A phenylalanine on a β-strand, with methionine, proline and valine nearby in the chain, is the most distinctive residue of the site examined here. The target is the abasic site processing protein from Ruminococcus, and the binder is a 78-residue minibinder. All complexes are modelled and all outcomes are predicted from them, not measured.

Target sequence: MTDSWYRRRCVIPASWYYEWGYPVYDDDSRSITEHRNTKKVKFAIQTEGSDITYIAGLYRYEEHDGMQVPMFSVLTREAAGTVKDIHDRMPVILDKDNILEWIRPNGDPSAIVEKALSNMVFERAVDYPRFPPETITA

Starting binder: DDDIEVDSLPSKEMKEAASLVEKAANELLNGKSKRKEKRSKNQRVEAEKEDDYIKIRVYMVSPKYGVMGLYFPIPIDN

A model of the two together, with the target as the first chain:
Amino acid sequence: MTDSWYRRRCVIPASWYYEWGYPVYDDDSRSITEHRNTKKVKFAIQTEGSDITYIAGLYRYEEHDGMQVPMFSVLTREAAGTVKDIHDRMPVILDKDNILEWIRPNGDPSAIVEKALSNMVFERAVDYPRFPPETITA
Amino acid sequence: DDDIEVDSLPSKEMKEAASLVEKAANELLNGKSKRKEKRSKNQRVEAEKEDDYIKIRVYMVSPKYGVMGLYFPIPIDN
């Protein structure tokens, strides 16, 4: 792991995230194992029971045109829980109670990642992401 | 040996956000206010000075993550 893992952790609160996966048919689970004639569809995925999905991230400074610019990255892991039905990877999702320890300079990031959430809910996405000023700005 | 991987966010939105963050943070460090807010068309940055760091909150629209925020500290050398 890089210097950012030890010194520059951040949290990315999101309304949800998108992932492409094969559809799950309501009346035929065999369709999941036979993808030849289907297209991936977009799912919106979020933490069960929460209006905010907290994604673990890192940041670092890079020089661009003589300026130091912070660049941000998402941590990913092998999918767990319900997400395994959609895709083989997922973001590292944090419990809100672990955010302060995650960003604290002397925190234990490995211990927090081991507590990552996998109880996600998902639905087929409507492709109109918009800026909901009251939800985010509040 | 761990399964943790790092996936960079799109650089265009990040560079725009970084400009707002630097402006807000520099104004806090050079002024007397405890809080600053900066805005652009698609982004909002809130900065709040703490004892040992500046708490940054960035809000933006993302094609991958819907409406999202970036929450991170900037350490203060005091």

Each design carries substitutions in the binder and is compared with the reference, the best design so far. The first reference is the starting binder, which cannot be placed reliably on the target.

## Design 1: Tyr65Phe and Pro73Leu

Tyr65 and Pro73 lie in the binder's fifth strand and have no established contacts. In our computational screen, Tyr65Phe with Pro73Leu is predicted to leave binding about unchanged, and neither is kept. Phe65 rests against target Tyr17, Ile55 and Val74, and the Leu73 backbone hydrogen-bonds to target Tyr59. These contacts do not explain the lack of improvement.

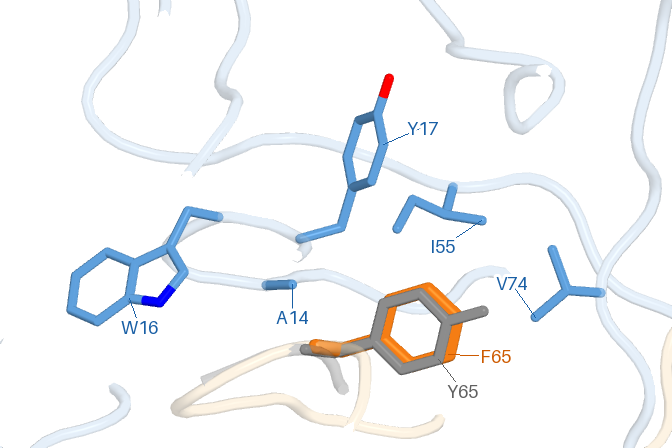
Tyr65Phe, with the old side chain in gray, the new one in orange, and target residues including Tyr17, Ile55 and Val74 in blue. Only one of the repeated predictions is pictured each time, with dashes for its possible hydrogen bonds; some don't hold up in repeat predictions, and the text doesn't count them.

## Design 2: Leu9Tyr and Asn42Leu

Both substitutions fall in binder loops whose partners are unknown. After Leu9Tyr and Asn42Leu, the binder is predicted to hold the target more loosely than the reference does. Its placement is uncertain, and the loss cannot be assigned to either the added ring or the removed amide.

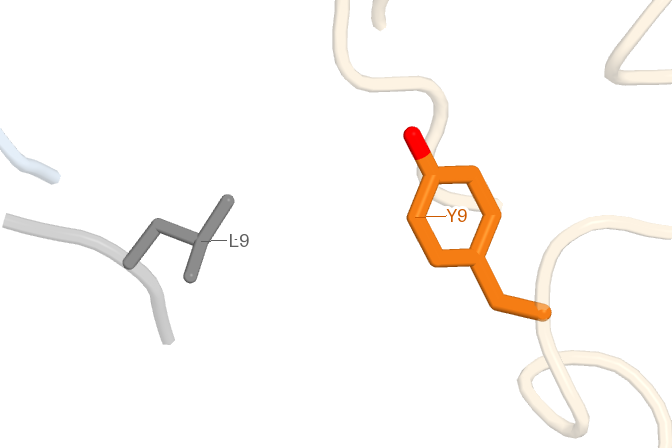
Leu9Tyr, with the old binder laid onto the new pose and no target residue close enough to draw.

## Design 3: Glu5Asp, Met14Phe and Tyr71Asn

Glu5Asp shortens an acid in the binder's first strand, Met14Phe adds a ring to its first helix, and Tyr71Asn removes one from its fifth strand. The original contacts are undefined. The variant's modelled grip neither tightens nor loosens appreciably, and no dependable arrangement emerges.

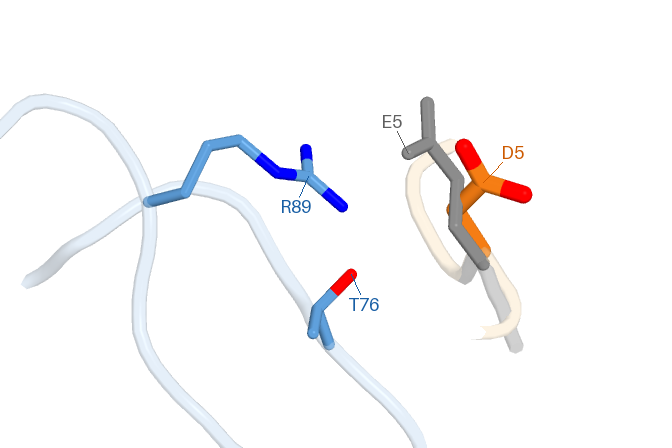
Glu5Asp with target Thr76 and Arg89.

## Design 4: Met14Asn

Met14Asn puts a short polar amide at a helical position with no known partner. With it in place, the binder roughly matches the reference in predicted binding. This change alone does not settle how the binder docks.

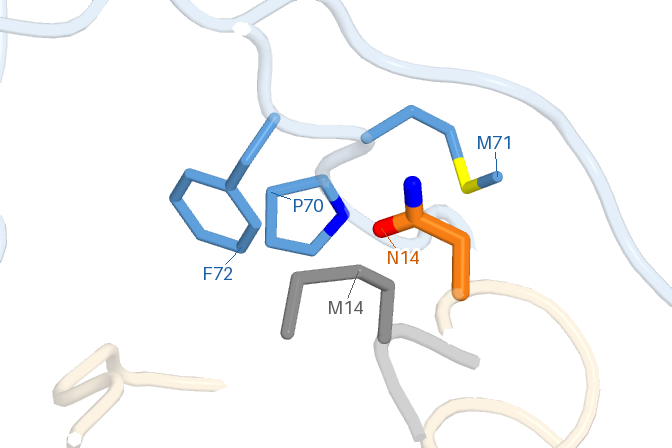
Met14Asn with target Pro70, Met71 and Phe72.

## Design 5: Ile4Asn and Leu70Ile

Ile4Asn makes a binder loop position polar, and Leu70Ile moves a side-chain branch in the fifth strand. Neither original residue has assignable contacts. The pair makes predicted binding essentially no different, and the complex remains too uncertain to interpret.

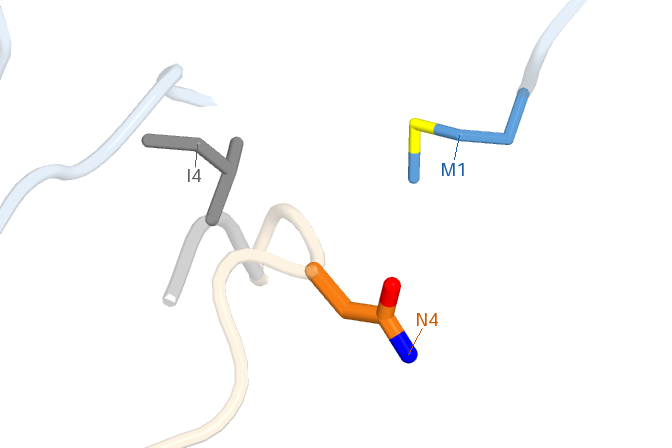
Ile4Asn with target Met1, the old binder laid onto the new pose.

## Design 6: Glu46Asn and Tyr65Leu

Glu46 and Tyr65 sit in the binder's third and fifth strands, with partners undetermined. Carrying Glu46Asn and Tyr65Leu, the design is expected to be a weaker binder than the reference. Losing either the charge or the aromatic ring could be responsible, and there is no trustworthy geometry to decide between them.

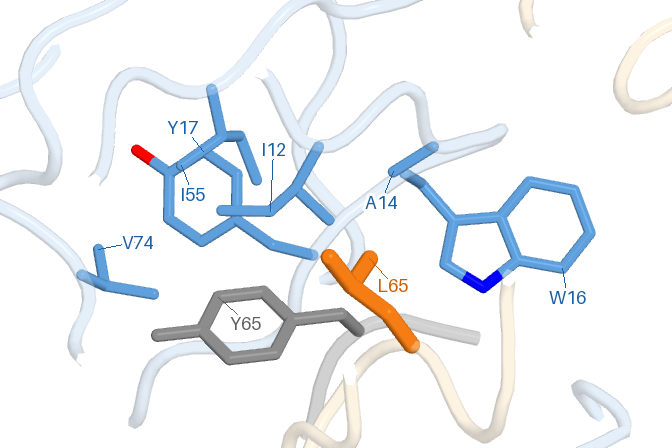
Tyr65Leu with target residues including Tyr17, Ile55 and Val74.

## Design 7: Tyr65Phe

Tyr65Phe alone removes the hydroxyl from a ring whose contacts are unresolved. The screen predicts that binding stays about the same. Unlike design 1, this variant has no well-defined position on the target, so Phe65 alone appears insufficient to anchor it.

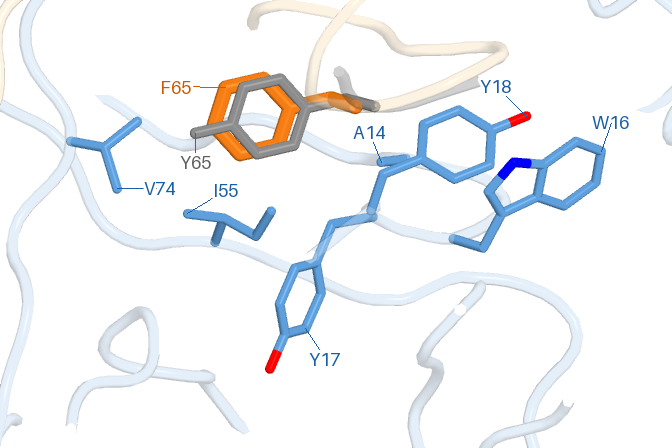
Tyr65Phe with target Ala14, Trp16, Tyr17, Tyr18, Ile55 and Val74.

## Design 8: Ile4Leu

Ile4Leu exchanges hydrophobic isomers near the binder's N-terminus, where no contacts are established. After the substitution, the binder is predicted to hold on about as tightly as the reference does. Docking stays ambiguous, perhaps because the chemistry changes so little.

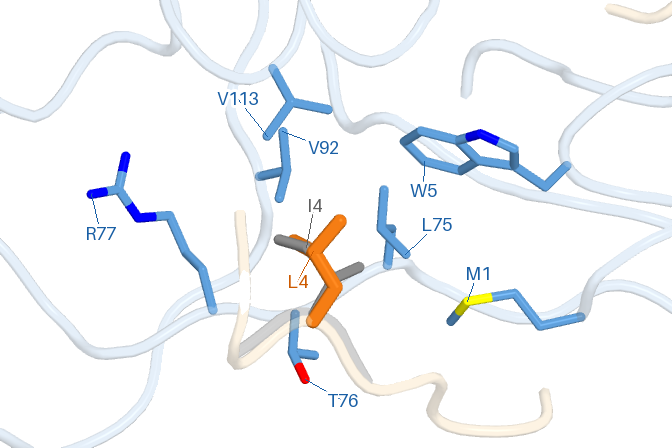
Ile4Leu with target residues including Trp5, Leu75 and Val113.

## Design 9: Asp3Asn and Ile4Leu

Ile4Leu returns with Asp3Asn, which neutralizes the adjacent acid in the same unplaced loop. The computed grip of this variant is neither clearly tighter nor looser. The model offers no reliable contacts for either residue.

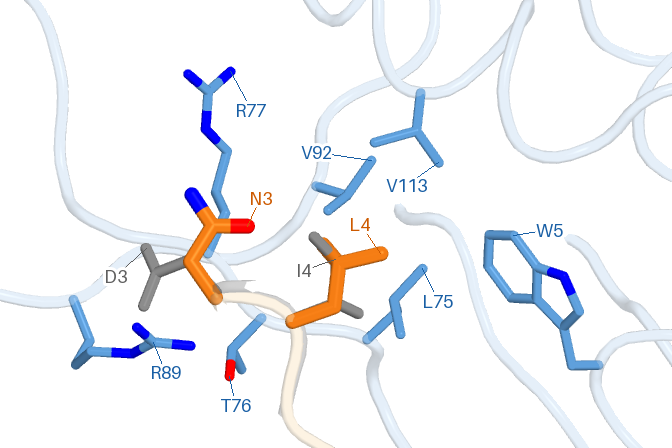
Ile4Leu and Asp3Asn with target residues including Leu75, Arg77, Arg89 and Val113.

## Design 10: Ser8Phe

Ser8Phe replaces a small polar residue of the binder's first strand, its partners unknown, with a large aromatic one. With Phe8 in place, the binder is predicted to perform much like the reference. The added hydrophobic surface does not produce a settled complex.

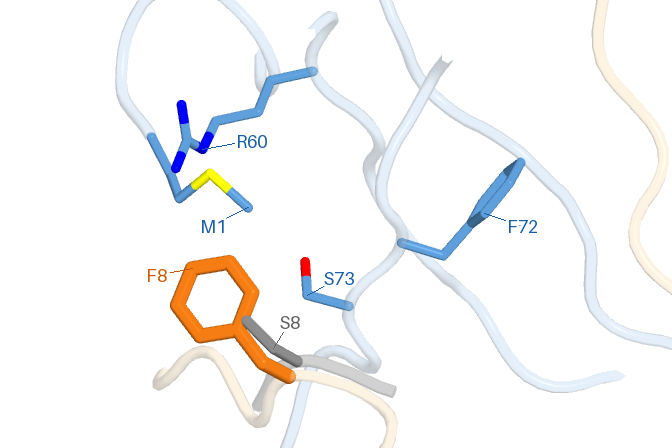
Ser8Phe with target Met1, Arg60, Phe72 and Ser73.

## Design 11: Asp7Glu, Met14Asn and Tyr65Phe

Asp7Glu lengthens an acid in the first strand and is combined with Met14Asn and Tyr65Phe. The reference is still the starting binder, so the earlier contacts are unknown. Together the three make predicted binding stronger, and this design becomes the reference.

The binder now has a defined position. Glu7 forms a backbone-to-backbone hydrogen bond with target Val74, Asn14 lies against target Met71, and Phe65 meets target Tyr17, Ile55 and Val74, a largely nonpolar patch that should suit a phenyl ring. Met14Asn and Tyr65Phe are each neutral alone, which points to Asp7Glu or to the combination. Asp7Glu is never tested alone, however, and a backbone bond does not explain a preference for glutamate.

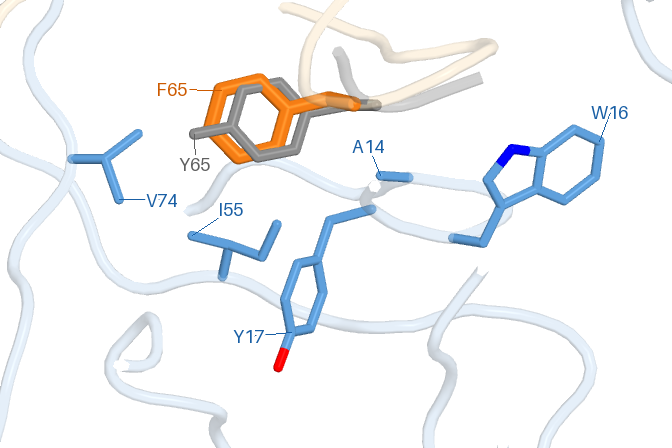
Tyr65Phe with target Ala14, Trp16, Tyr17, Ile55 and Val74.

## Design 12: Ser8Met, Asn42Asp and Arg44Leu

In the reference, binder Ser8 hydrogen-bonds to target Ser73, loop residue Asn42 grazes target Phe131, and Arg44 in the third strand forms a salt bridge with target Glu134. Carrying Ser8Met, Asn42Asp and Arg44Leu, the design is expected to be a far weaker binder. It no longer docks reliably. Removing the hydroxyl and the positive charge while adding an acid may undo polar pairing, although the three effects cannot be separated.

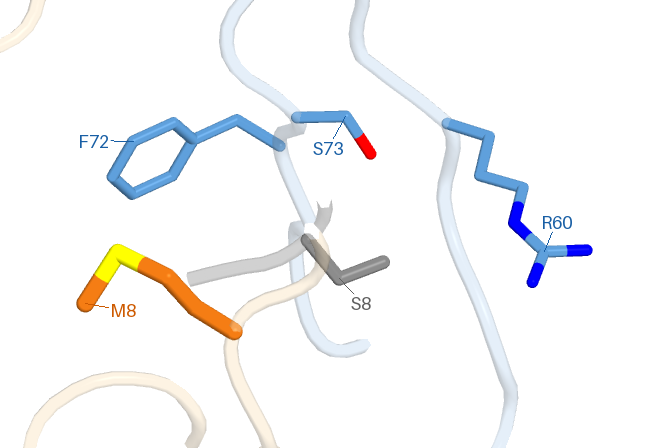
Ser8Met with target Arg60, Phe72 and Ser73.

## Design 13: Val6Gln and Tyr59Leu

Binder Val6, in the first strand, touches target Met1, while binder Tyr59, in the fourth, has no consistent target partner. In the screen, Val6Gln with Tyr59Leu is predicted to weaken binding greatly. The binder's position becomes uncertain. Valine and tyrosine both suit β-strands, so the damage may involve the binder's own fold as well as the interface.

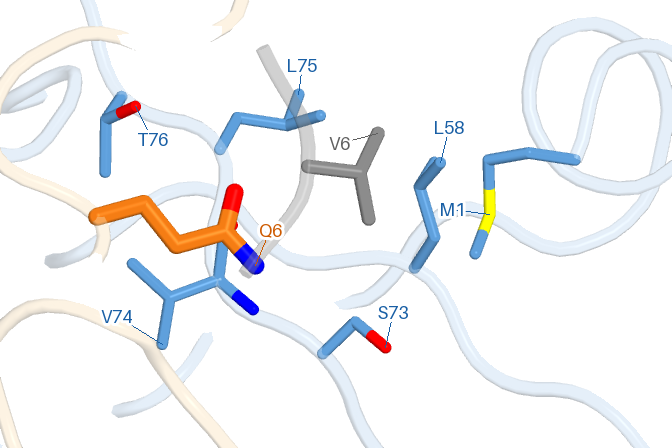
Val6Gln with target residues including Met1, Val74 and Leu75, the variant laid onto the earlier design's pose.

## Design 14: Ile4Thr and Leu9Lys

Binder Ile4 nestles against target Leu75 and Val113. Leu9, also in a loop, contacts target Phe72 and shares a backbone hydrogen bond with it. After Ile4Thr and Leu9Lys, the binder is predicted to hold on more loosely than the reference does. No new contacts can be trusted, but both replacements bring polar groups to hydrophobic partners, a plausible cost at either position.

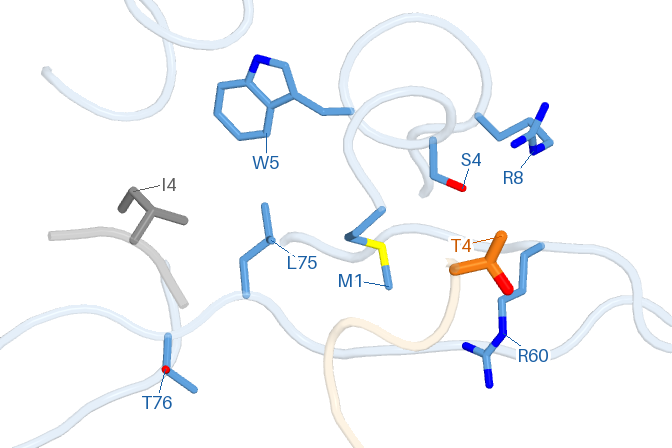
Ile4Thr with target residues including Trp5, Leu75 and Thr76, the variant laid onto the earlier design's pose.

## Design 15: Ser19Lys and Leu70Ile

Ser19, in the binder's first helix, makes no lasting target contact, while Leu70 lies against target Ile12 and Phe72. With Ser19Lys and Leu70Ile in place, the binder outperforms the reference in predicted binding, and both are carried forward.

Lys19 reaches target Met67, and Ile70 adds target Cys10 to the partners that leucine had. Elsewhere, binder Leu9 meets target Val74, binder Ser11 meets target Met71, and binder Asn14 hydrogen-bonds to the backbone of target Pro70. Lysine's reach and isoleucine's preference for strands may both help, but neither is isolated. Leu70Ile also appears without a gain in design 5, in a different background.

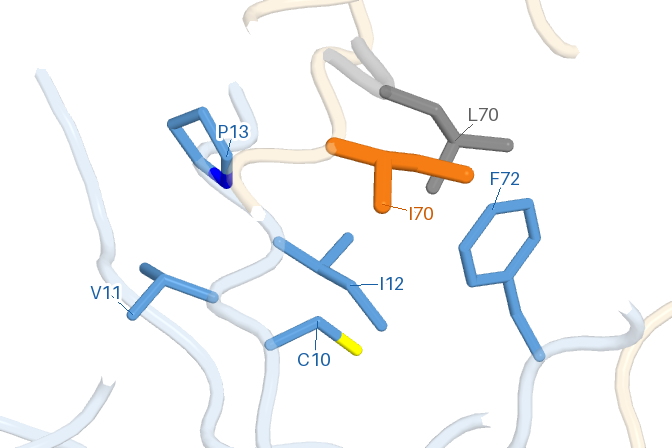
Leu70Ile with target residues including Cys10, Ile12 and Phe72.

## Design 16: Ser8Pro

Binder Ser8 now only brushes target Phe72 and Ser73. Ser8Pro makes predicted binding weaker and is not kept. Pro8 retains the same faint contacts, while binder Val61 gains target Phe131 and binder Phe65 loses target Ala14. The local contacts do not explain the decline, which may reflect a small shift across the interface.

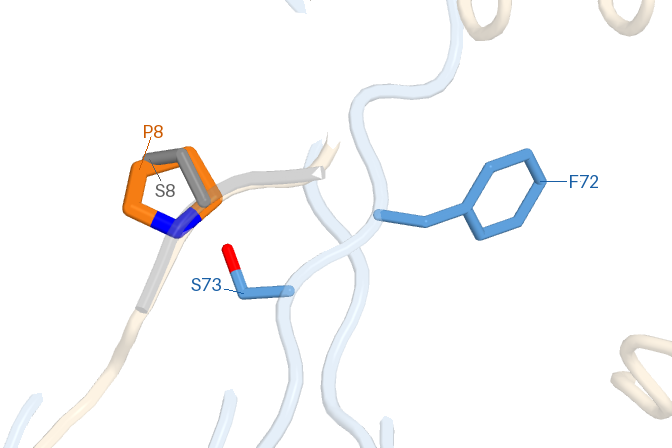
Ser8Pro with target Phe72 and Ser73.

## Design 17: Glu22Met

Glu22, in the binder's first helix, makes only glancing contact with target Met67. Carrying Glu22Met, the design is expected to be a far stronger binder, and it becomes the reference.

Met22 settles against target Met67, Val69 and Pro70. A flexible nonpolar side chain probably suits this hydrophobic patch better than a carboxylate, which is costly to remove from water. Other contacts shift too: binder Lys15 gains target Met71, binder Ala18 gains target Pro70, and the Asn14 hydrogen bond moves from the backbone of target Pro70 to that of target Phe72. Binder Leu9 and Ser11 lose the contacts gained in design 15. As the only substitution, Glu22Met accounts for the improvement, perhaps partly by reseating the helix.

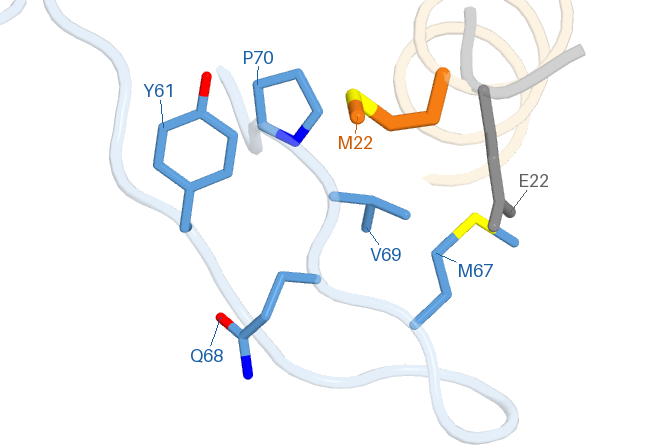
Glu22Met with target residues including Met67, Val69 and Pro70, the old binder laid onto the new pose.

## Design 18: Glu5Lys

Binder Glu5, in the first strand, pairs its backbone with target Thr76 and forms a salt bridge with target Arg89. The modelled grip of the Glu5Lys variant loosens sharply. Lys5 keeps the backbone bond but places a positive charge beside Arg89, so the likely cause is attraction turned into repulsion. Binder Ile4 and Glu7 gain contacts with target Arg77 and Thr76, respectively. In the binder's helix, Lys19 loses a salt bridge to target Asp65, Val21 leaves target Pro70, and Met22 leaves target Val69.

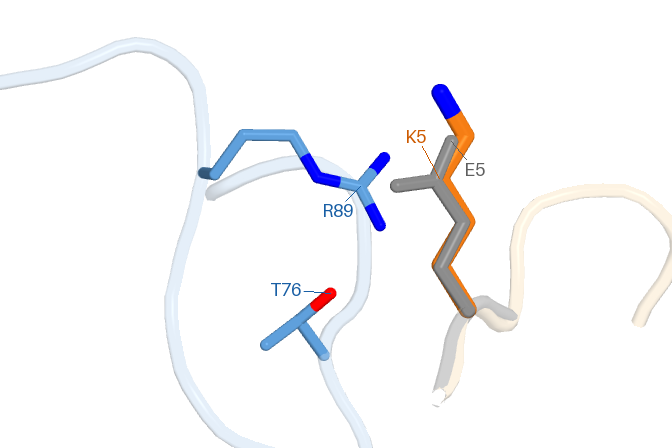
Glu5Lys with target Thr76 and Arg89.

## Design 19: Ser8Pro with Met22 present

Ser8Pro is repeated on the current reference, where the serine lightly touches target Arg60, Phe72 and Ser73. With proline in place, the binder about matches the reference in predicted binding, so serine stays. Pro8 skims target Phe72 and Ser73, and binder Asp3 gains contacts with target Arg77 and Glu78. The contrast with design 16 suggests that the cost of proline depends on the rest of the interface.

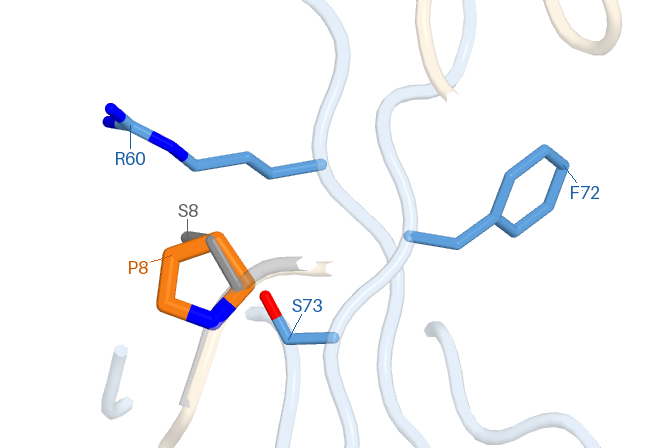
Ser8Pro with target Arg60, Phe72 and Ser73.

## The resulting binder

Design 17 is the best overall, with a confidently modelled interface and far better predicted binding than the starting binder. It carries Asp7Glu, Met14Asn, Ser19Lys, Glu22Met, Tyr65Phe and Leu70Ile.

Final binder: DDDIEVESLPSKENKEAAKLVMKAANELLNGKSKRKEKRSKNQRVEAEKEDDYIKIRVYMVSPKFGVMGIYFPIPIDN

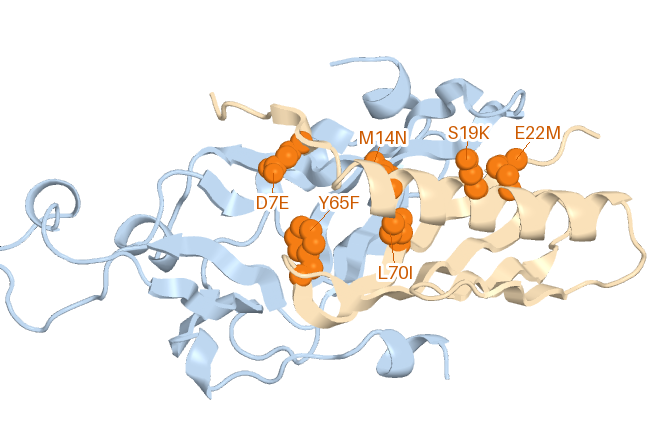
The whole final complex, with the target in pale blue, the binder in pale orange, and side chains that differ from the start as orange spheres.

## What the predictions favor

The predictions favor a binder that pairs its backbone with two stretches of the target. Binder Glu5, Glu7 and Leu9 bond to target Thr76, Val74 and Phe72, while binder Lys64, Val67, Gly69 and Tyr71 bond to target Tyr18, Ser15, Pro13 and Val11.

Hydrophobic side chains accompany both pairings. Binder Ile4 covers target Leu75 and Val113, binder Phe65 covers target Tyr17, Ile55 and Val74, and binder Leu9, Ile70 and Phe72 converge on the target's own Phe72. The support for these preferences comes from modelled contacts and combined substitutions.

The clearest single-position evidence favors a nonpolar side chain such as methionine at binder position 22, facing target Met67, Val69 and Pro70, and an acid at position 5, facing target Arg89. Along the binder's helix, the amide of Asn14 and the positive charge of Lys19 complement the target's Phe72 backbone and Asp65, respectively.

The predictions disfavor lysine at binder position 5 and glutamate at 22, and show no benefit from proline at 8. Less certainly, because these changes come in groups, they argue against polar replacements for binder Ile4, Val6 and Leu9 and against removing binder Arg44.